# Side-chain swaps in a nanobody designed against FtsE

The target is the bacterial cell division ATP-binding protein FtsE: MITIEGLSKTYAGTGRPALNDIALQIPKGAIYGILGRSGAGKSTLIRCLNLLERPTSGRILVNGQDITQLNKAALRDYRLRTGMIFQHFNLLHARTVADNVAVPLEIAGVPRAAREARVRELLELVDLSEKAAAFPSQLSGGQKQRVGIARALAARPEVLLCDEATSALDPETTASVLALLADINQRLNLTIVLITHQLEVVKTICDHAALLEQGEIVESGKLADLLVTPWSRLRQSLLHDPQAEQEFLTRHGVQGRPLCGVA

The starting nanobody, numbered sequentially along its chain, is: QVQLQESGGGLVQPGGSLRLSCAASGRISSDDTMSWFRQAPGKEREFVAVAGGAGGFKFYADSVQGRFTVSRDDAKNTVYLQMNSLKPEDTAVYYCAIKKGGDYGDDYDYWGQGTQVTVSA

Predicted starting complex, target first:
Amino acid sequence: MITIEGLSKTYAGTGRPALNDIALQIPKGAIYGILGRSGAGKSTLIRCLNLLERPTSGRILVNGQDITQLNKAALRDYRLRTGMIFQHFNLLHARTVADNVAVPLEIAGVPRAAREARVRELLELVDLSEKAAAFPSQLSGGQKQRVGIARALAARPEVLLCDEATSALDPETTASVLALLADINQRLNLTIVLITHQLEVVKTICDHAALLEQGEIVESGKLADLLVTPWSRLRQSLLHDPQAEQEFLTRHGVQGRPLCGVA
Amino acid sequence: QVQLQESGGGLVQPGGSLRLSCAASGRISSDDTMSWFRQAPGKEREFVAVAGGAGGFKFYADSVQGRFTVSRDDAKNTVYLQMNSLKPEDTAVYYCAIKKGGDYGDDYDYWGQGTQVTVSA
Repeated sequence: MITIEGLSKTYAGTGRPALNDIALQIPKGAIYGILGRSGAGKSTLIRCLNLLERPTSGRILVNGQDITQLNKAALRDYRLRTGMIFQHFNLLHARTVADNVAVPLEIAGVPRAAREARVRELLELVDLSEKAAAFPSQLSGGQKQRVGIARALAARPEVLLCDEATSALDPETTASVLALLADINQRLNLTIVLITHQLEVVKTICDHAALLEQGEIVESGKLADLLVTPWSRLRQSLLHDPQAEQEFLTRHGVQGRPLCGVA
Repeated sequence: QVQLQESGGGLVQPGGSLRLSCAASGRISSDDTMSWFRQAPGKEREFVAVAGGAGGFKFYADSVQGRFTVSRDDAKNTVYLQMNSLKPEDTAVYYCAIKKGGDYGDDYDYWGQGTQVTVSA
């Protein structure tokens, strides 16, 4: 689906690349998590994937097409086929929920009647049919993110790019949004690329992951394979730490006590 | 200053296929949107499909999704509509239309004369 080959990005006036020789393969239909700390290059990488940032060198192949070679018109079409979901929603506050969802279709030249039919379908998908006429200021953070997801789906994209999509949300709302993304992936066979600093996001919905440090991919692959690989750094981070749990129980004086109601 | 001419319409049995062509004269930019519409007798004209620049982006009305394929050949200034699994409900005059790049309204700037498609036993 997506193949990244030798991808580097160096900003003008800096001596260090933000991305250095990135190589990665993202299978079609995967939920692929890219994990890293702040400053690891995650935002630069996802911006290169929709060409908000042009890489200094290397290439990005999407279904065999090198997107770094697209002219202006082809790039607009590529961006319509690639949904983008933002940490802070990026909704148009002077427009309704329905109008926000319709934006990609307006750009694509889809007439109003067909836009309205598609928007109605999408608002049902994200459980916001009753908010179509509302404005973003009337929505919770979780509802704003569901509008962003509906907007990203409007033009029937092949890929969703999620840039810290749940980092501004509380844990219950985070779980709800991740469940929606997983459902969309399964029902639409949609490729989802997630940028996150949160291990729990990777653990909850990803089937593949990569660890990004200092602009380099230090580990990547299918989680099922990584979880049976003893030296995998992702495995070590994702597996439960029984010693830490034991120390917590010991600190509160309950180690070894049976659970209430259990025989 | 663009003139559009559709062709390829005709009579076909249910389940059959047709391929429509729309040849444009004049200047067509890769930024321009090329679309198909249709109008059945006594009904309003409705959207069928759109081909974005260089034939990369495509979007279809729900009623034709999975059955129709739009494509675009900018070297020939032509847009195509491959219609498969045709139903009697697809009977209409099919129009090709162009919206010039940078136009923010809902209206299309140039329209063809139309070609009749009839699906009947």

All structures here are modeled, and every binding effect is a prediction drawn from them, not a measurement.

## 1. Phe59→Ile

The nanobody's Phe59, in CDR2, packs against FtsE's Leu105, Val110, Arg118, Ala155 and Arg156. Swapping it for isoleucine is predicted to be strongly deleterious. No reliable binding pose emerges, suggesting that a shorter, branched hydrophobe cannot replace the ring. The starting design remains the baseline.

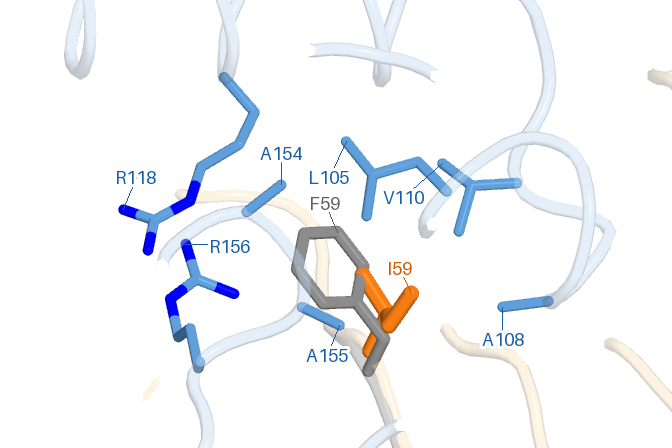
Phe59→Ile, superposed on the starting pose, with the old side chain gray, the new one orange and FtsE residues, including Leu105, Val110 and Arg156, blue. In every panel, a dashed line is a polar contact in that particular model; only those that persist from model to model count as bonds in the text.

## 2. Asp31→Tyr

Asp31, in CDR1, only grazes the target's Ala73 and Arg76. Tyrosine here is predicted to be neutral. It rests against Ala73, apparently too peripheral a contact to matter, and is not kept.

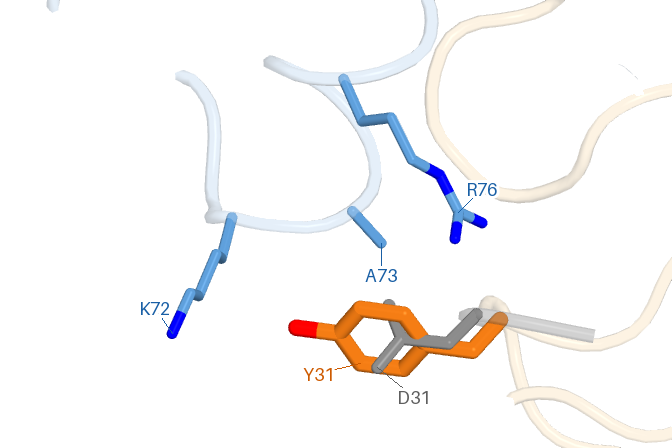
Asp31→Tyr beside FtsE's Lys72, Ala73 and Arg76.

## 3. Asp31→Glu

This swap lengthens the same loosely engaged aspartate while preserving its charge. The predicted effect is again neutral. Glu31 packs on the target's Ala73 and forms a backbone hydrogen bond with Arg76, but these contacts bring no evident advantage, and Asp31 stays.

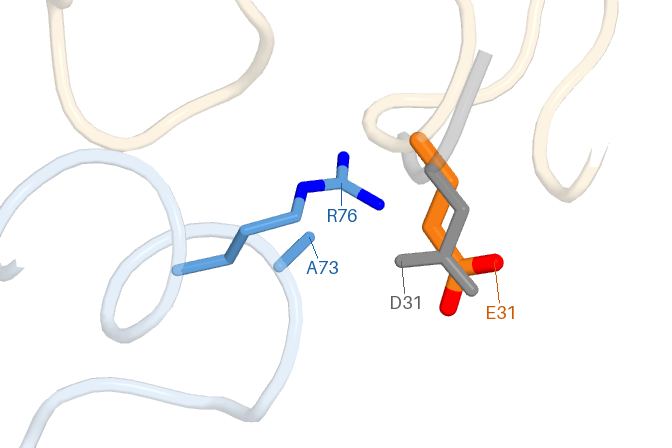
Asp31→Glu with FtsE's Ala73 and Arg76.

## 4. Phe59→Gln

Glutamine replaces the ring that lies among the target's Leu105, Val110 and Ala155. The swap is predicted to be highly deleterious and is dropped. The model finds no convincing pose, plausibly because a flexible polar amide covers this largely nonpolar patch poorly.

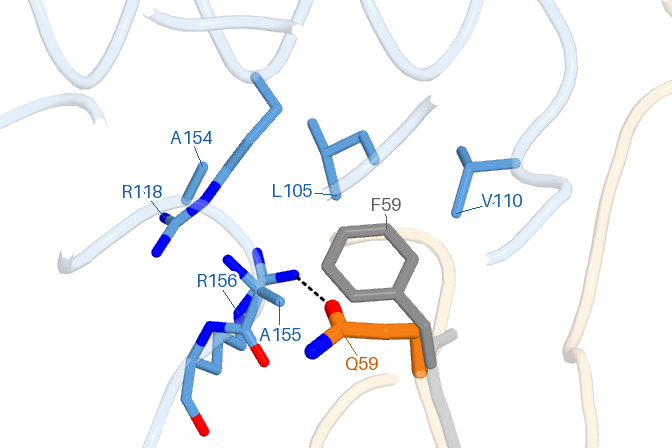
Phe59→Gln near FtsE's Leu105, Val110, Ala155 and Arg156.

## 5. Gly53→Phe

Gly53, in CDR2, offers only a backbone hydrogen bond to the target's Asp77. Phenylalanine is predicted to be strongly beneficial, and this variant becomes the baseline.

The ring packs against FtsE's Ala73 and Arg76 while the backbone bond persists. The binder's Ala54 now lies against Ala73 and Ala74 and gains a backbone hydrogen bond to Asp77, although Phe57 loses its own. The ring probably covers helix surface left bare by glycine and helps seat the loop.

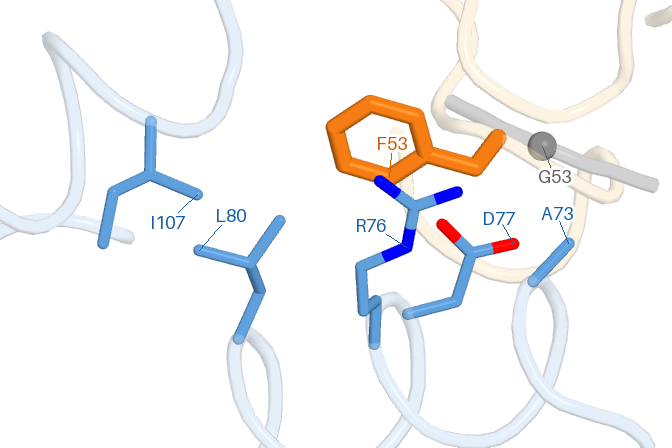
Gly53→Phe with FtsE's Ala73, Arg76 and Asp77.

## 6. Phe59→Val

In the new baseline, Phe59 still spans the target patch from Leu105 to Arg156. For valine, the prediction is strongly deleterious, so Phe59 stays.

Val59 reaches FtsE's Leu105 and Val110 but not Arg118, Ala155 or Arg156, and the binder's Tyr60 loses its backbone hydrogen bond to Arg156. Extra packing by Phe53 and Phe57 does not compensate. Valine seems too small for the site.

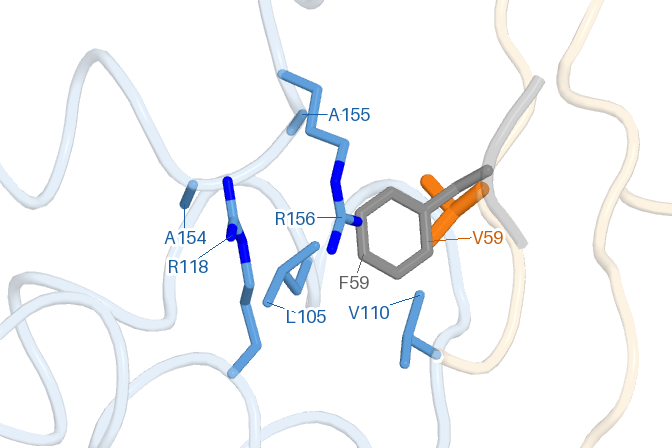
Phe59→Val among FtsE's Leu105, Val110, Arg118 and Arg156.

## 7. Phe53→Tyr

Phe53 lies against the target's Ala73 and Arg76, with its backbone bonded to Asp77. Adding a hydroxyl is predicted to be neutral. Tyrosine preserves those contacts and adds a hydrogen bond to the backbone of FtsE's Ile107, which may merely repay the cost of shedding water. The shared ring appears to be what counts, and the baseline keeps phenylalanine.

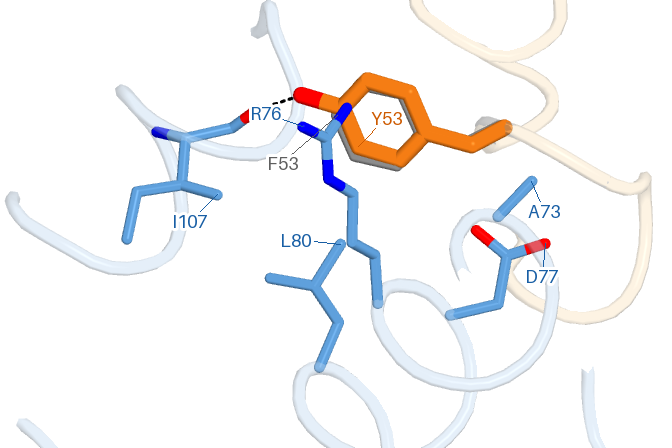
Phe53→Tyr near FtsE's Ala73, Arg76 and Ile107.

## 8. Phe53→Lys

Lysine takes the place of the same ring on the target's Ala73 and Arg76. A large deleterious effect is predicted, and the swap is discarded. Lys53 retains the Ala73 contact and the Asp77 bond but brings positive charge close to Arg76, while the binder's Ala54 loses its hold on the helix. Repulsion and loss of the ring probably both contribute.

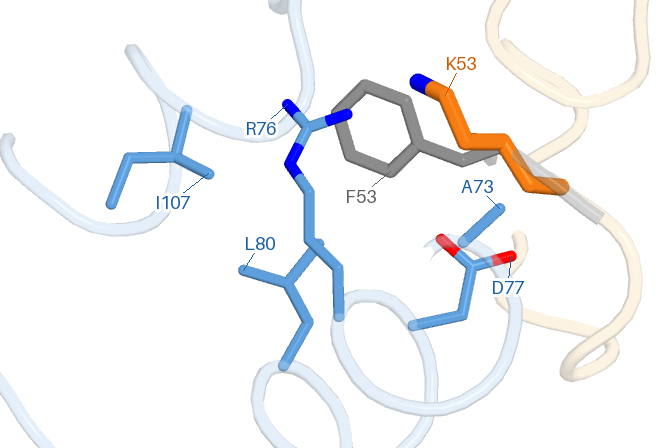
Phe53→Lys with FtsE's Ala73, Arg76 and Asp77.

## 9. Ala54→Met

Ala54, in CDR2, sits against the target's Ala73 and Ala74 and bonds to Asp77 through its backbone. Methionine is predicted to be deleterious and is not adopted.

Met54 makes no stable contact. The binder also loses the Gly55 backbone bond to Asp77 and the Asp106 salt bridge to Arg112, though Gln65 gains packing on Arg156. The longer side chain likely cannot fit so close to the helix.

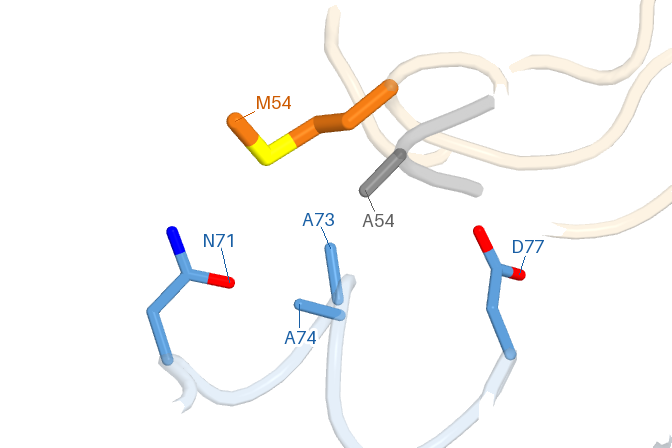
Ala54→Met beside FtsE's Ala73, Ala74 and Asp77.

## 10. Asp106→Lys

Asp106, in CDR3, forms salt bridges with the target's Arg112 and Arg115. Reversing its charge is predicted to be neutral, leaving the baseline unchanged. Lys106 has no lasting contact with FtsE, so the bridges seem dispensable, perhaps because surrounding water weakens them.

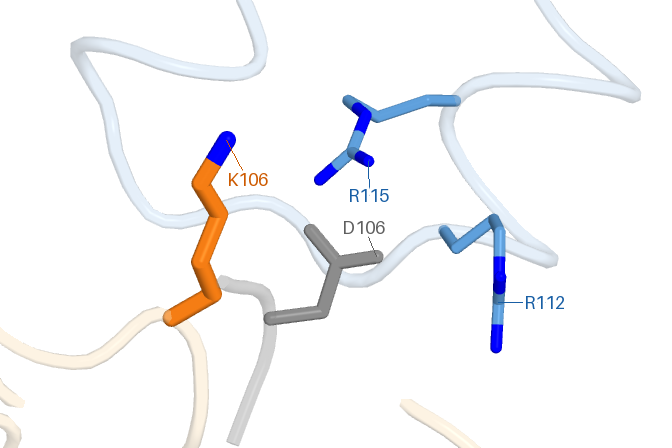
Asp106→Lys with FtsE's Arg112 and Arg115.

## 11. Thr33→Val, Gly52→Ala and Phe53→Gly

Thr33, in CDR1, brushes the target's Ala108 and Gly109. In CDR2, Gly52 skims Asp77 and Phe53 packs on Ala73 and Arg76. Together the swaps are predicted to be strongly deleterious, and none is kept.

Val33 remains marginal, Ala52 packs on FtsE's Ala108, and Gly53 loses contact. The binder's Ala54 leaves the helix, while Phe57 gains contacts with Asp77 and Arg81. Removing the ring is a likely cause given variant 5, although the other swaps may contribute.

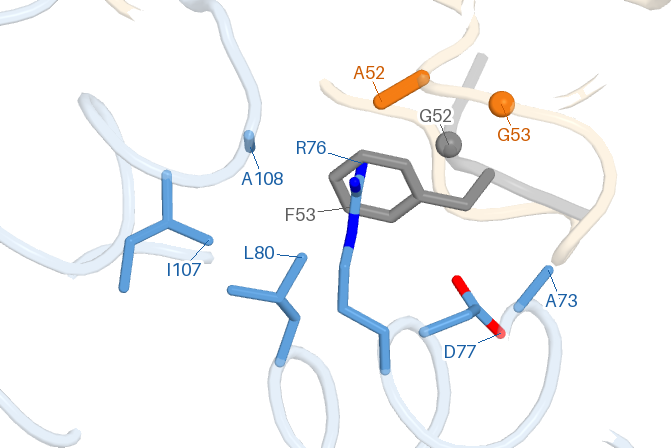
Phe53→Gly and Gly52→Ala near FtsE's Ala73, Arg76, Asp77 and Ala108.

## 12. Lys99→Arg

Lys99, in CDR3, has no persistent contact with the target. Arginine is predicted to be beneficial and enters the baseline.

Arg99 hydrogen-bonds to the backbone of FtsE's Glu106 and Ile107, and the binder's Tyr104 gains packing on Ile107. With charge unchanged, the gain probably reflects the guanidinium group's reach and multiple donors, which suit the carbonyls exposed at a helix end.

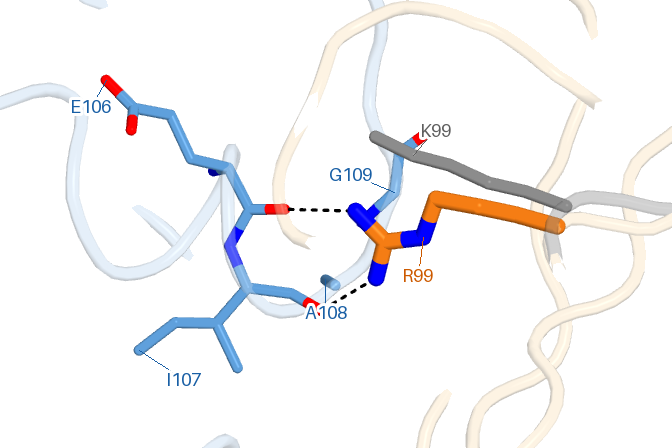
Lys99→Arg beside FtsE's Glu106 and Ile107.

## 13. Gly56→Leu, Phe57→Tyr and Phe59→Ile

In CDR2, Gly56 makes backbone hydrogen bonds with the target's Asp77 and Arg81. Phe57 packs on Asp77, Leu80, Ala108 and Ala155, and Phe59 occupies its patch around Leu105. The combination is predicted to be severely deleterious, so the baseline stands.

Leu56 packs on FtsE's Ala74 and Asp77 but loses the Arg81 bond. Tyr57 trades Ala108 for Arg81 and adds hydrogen bonds with Asp77 and Ala155. Ile59 touches only Val110, and the binder's Tyr60 loses its bond to Arg156. Variant 1 makes Ile59 the leading suspect, but the other swaps cannot be judged separately.

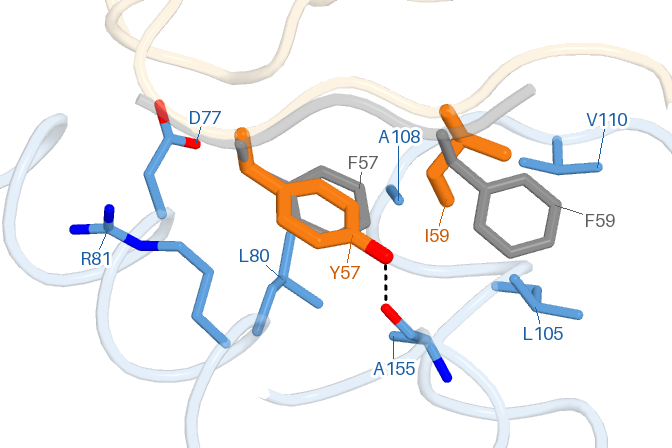
Phe57→Tyr and Phe59→Ile with FtsE's Leu80, Leu105, Val110 and Ala155.

## 14. Ser30→Asp, Gly56→Ser and Asp106→Gly

Ser30, in CDR1, lightly touches the target's Ala73 and Arg76. Gly56 bonds through its backbone to Asp77 and Arg81, while Asp106 packs on Arg112 and pairs with it and Arg115. This set is predicted to be beneficial, and all three swaps are kept.

Asp30 packs on FtsE's Ala73 and forms a backbone hydrogen bond with Arg76. Ser56 retains glycine's bonds and adds side-chain hydrogen bonds to Asp77 and Arg81, and the binder's Phe57 regains its Asp77 bond. Gly106 makes no stable contact. The richer polar network may explain the gain, but no single swap can be credited.

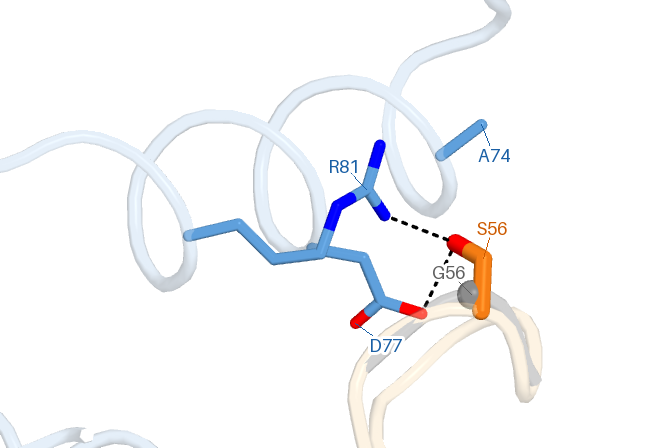
Gly56→Ser with FtsE's Ala74, Asp77 and Arg81.

## The resulting design

Variant 14 is the best overall, carrying Ser30→Asp, Gly53→Phe, Gly56→Ser, Lys99→Arg and Asp106→Gly. Its interface is confidently modeled, and it is predicted to bind far better than the starting design.

Its sequence is: QVQLQESGGGLVQPGGSLRLSCAASGRISDDDTMSWFRQAPGKEREFVAVAGFAGSFKFYADSVQGRFTVSRDDAKNTVYLQMNSLKPEDTAVYYCAIRKGGDYGGDYDYWGQGTQVTVSA

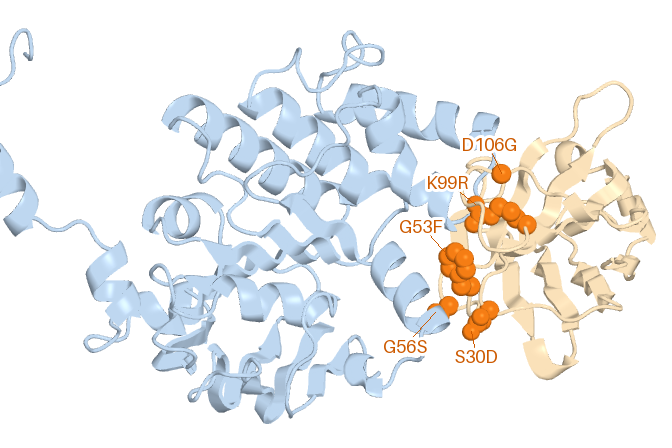
The final complex, with FtsE pale blue, the nanobody pale orange and side chains that differ from the start as orange spheres.

## What FtsE favors in a binder

The predictions favor an interface centered on CDR2. Binder position 59 needs phenylalanine's breadth to span the target's Leu105, Val110, Arg118, Ala155 and Arg156, and position 53 needs an aromatic ring, phenylalanine or tyrosine, against Ala73 and Arg76. A small residue at 54 appears to keep the loop's backbone close to Asp77. In CDR3, arginine at 99 is favored for bonding to the backbone of FtsE's Glu106 and Ile107.

The binder's Asp30 and Ser56 are supported only in combination with Gly106. Phe57 and the framework's Phe37 and Phe47 supply further packing but were never tested alone. Positions 31 and 106 look tolerant. The changes to avoid, by these predictions, are smaller nonaromatic residues at 59, lysine or glycine at 53, and a long side chain at 54.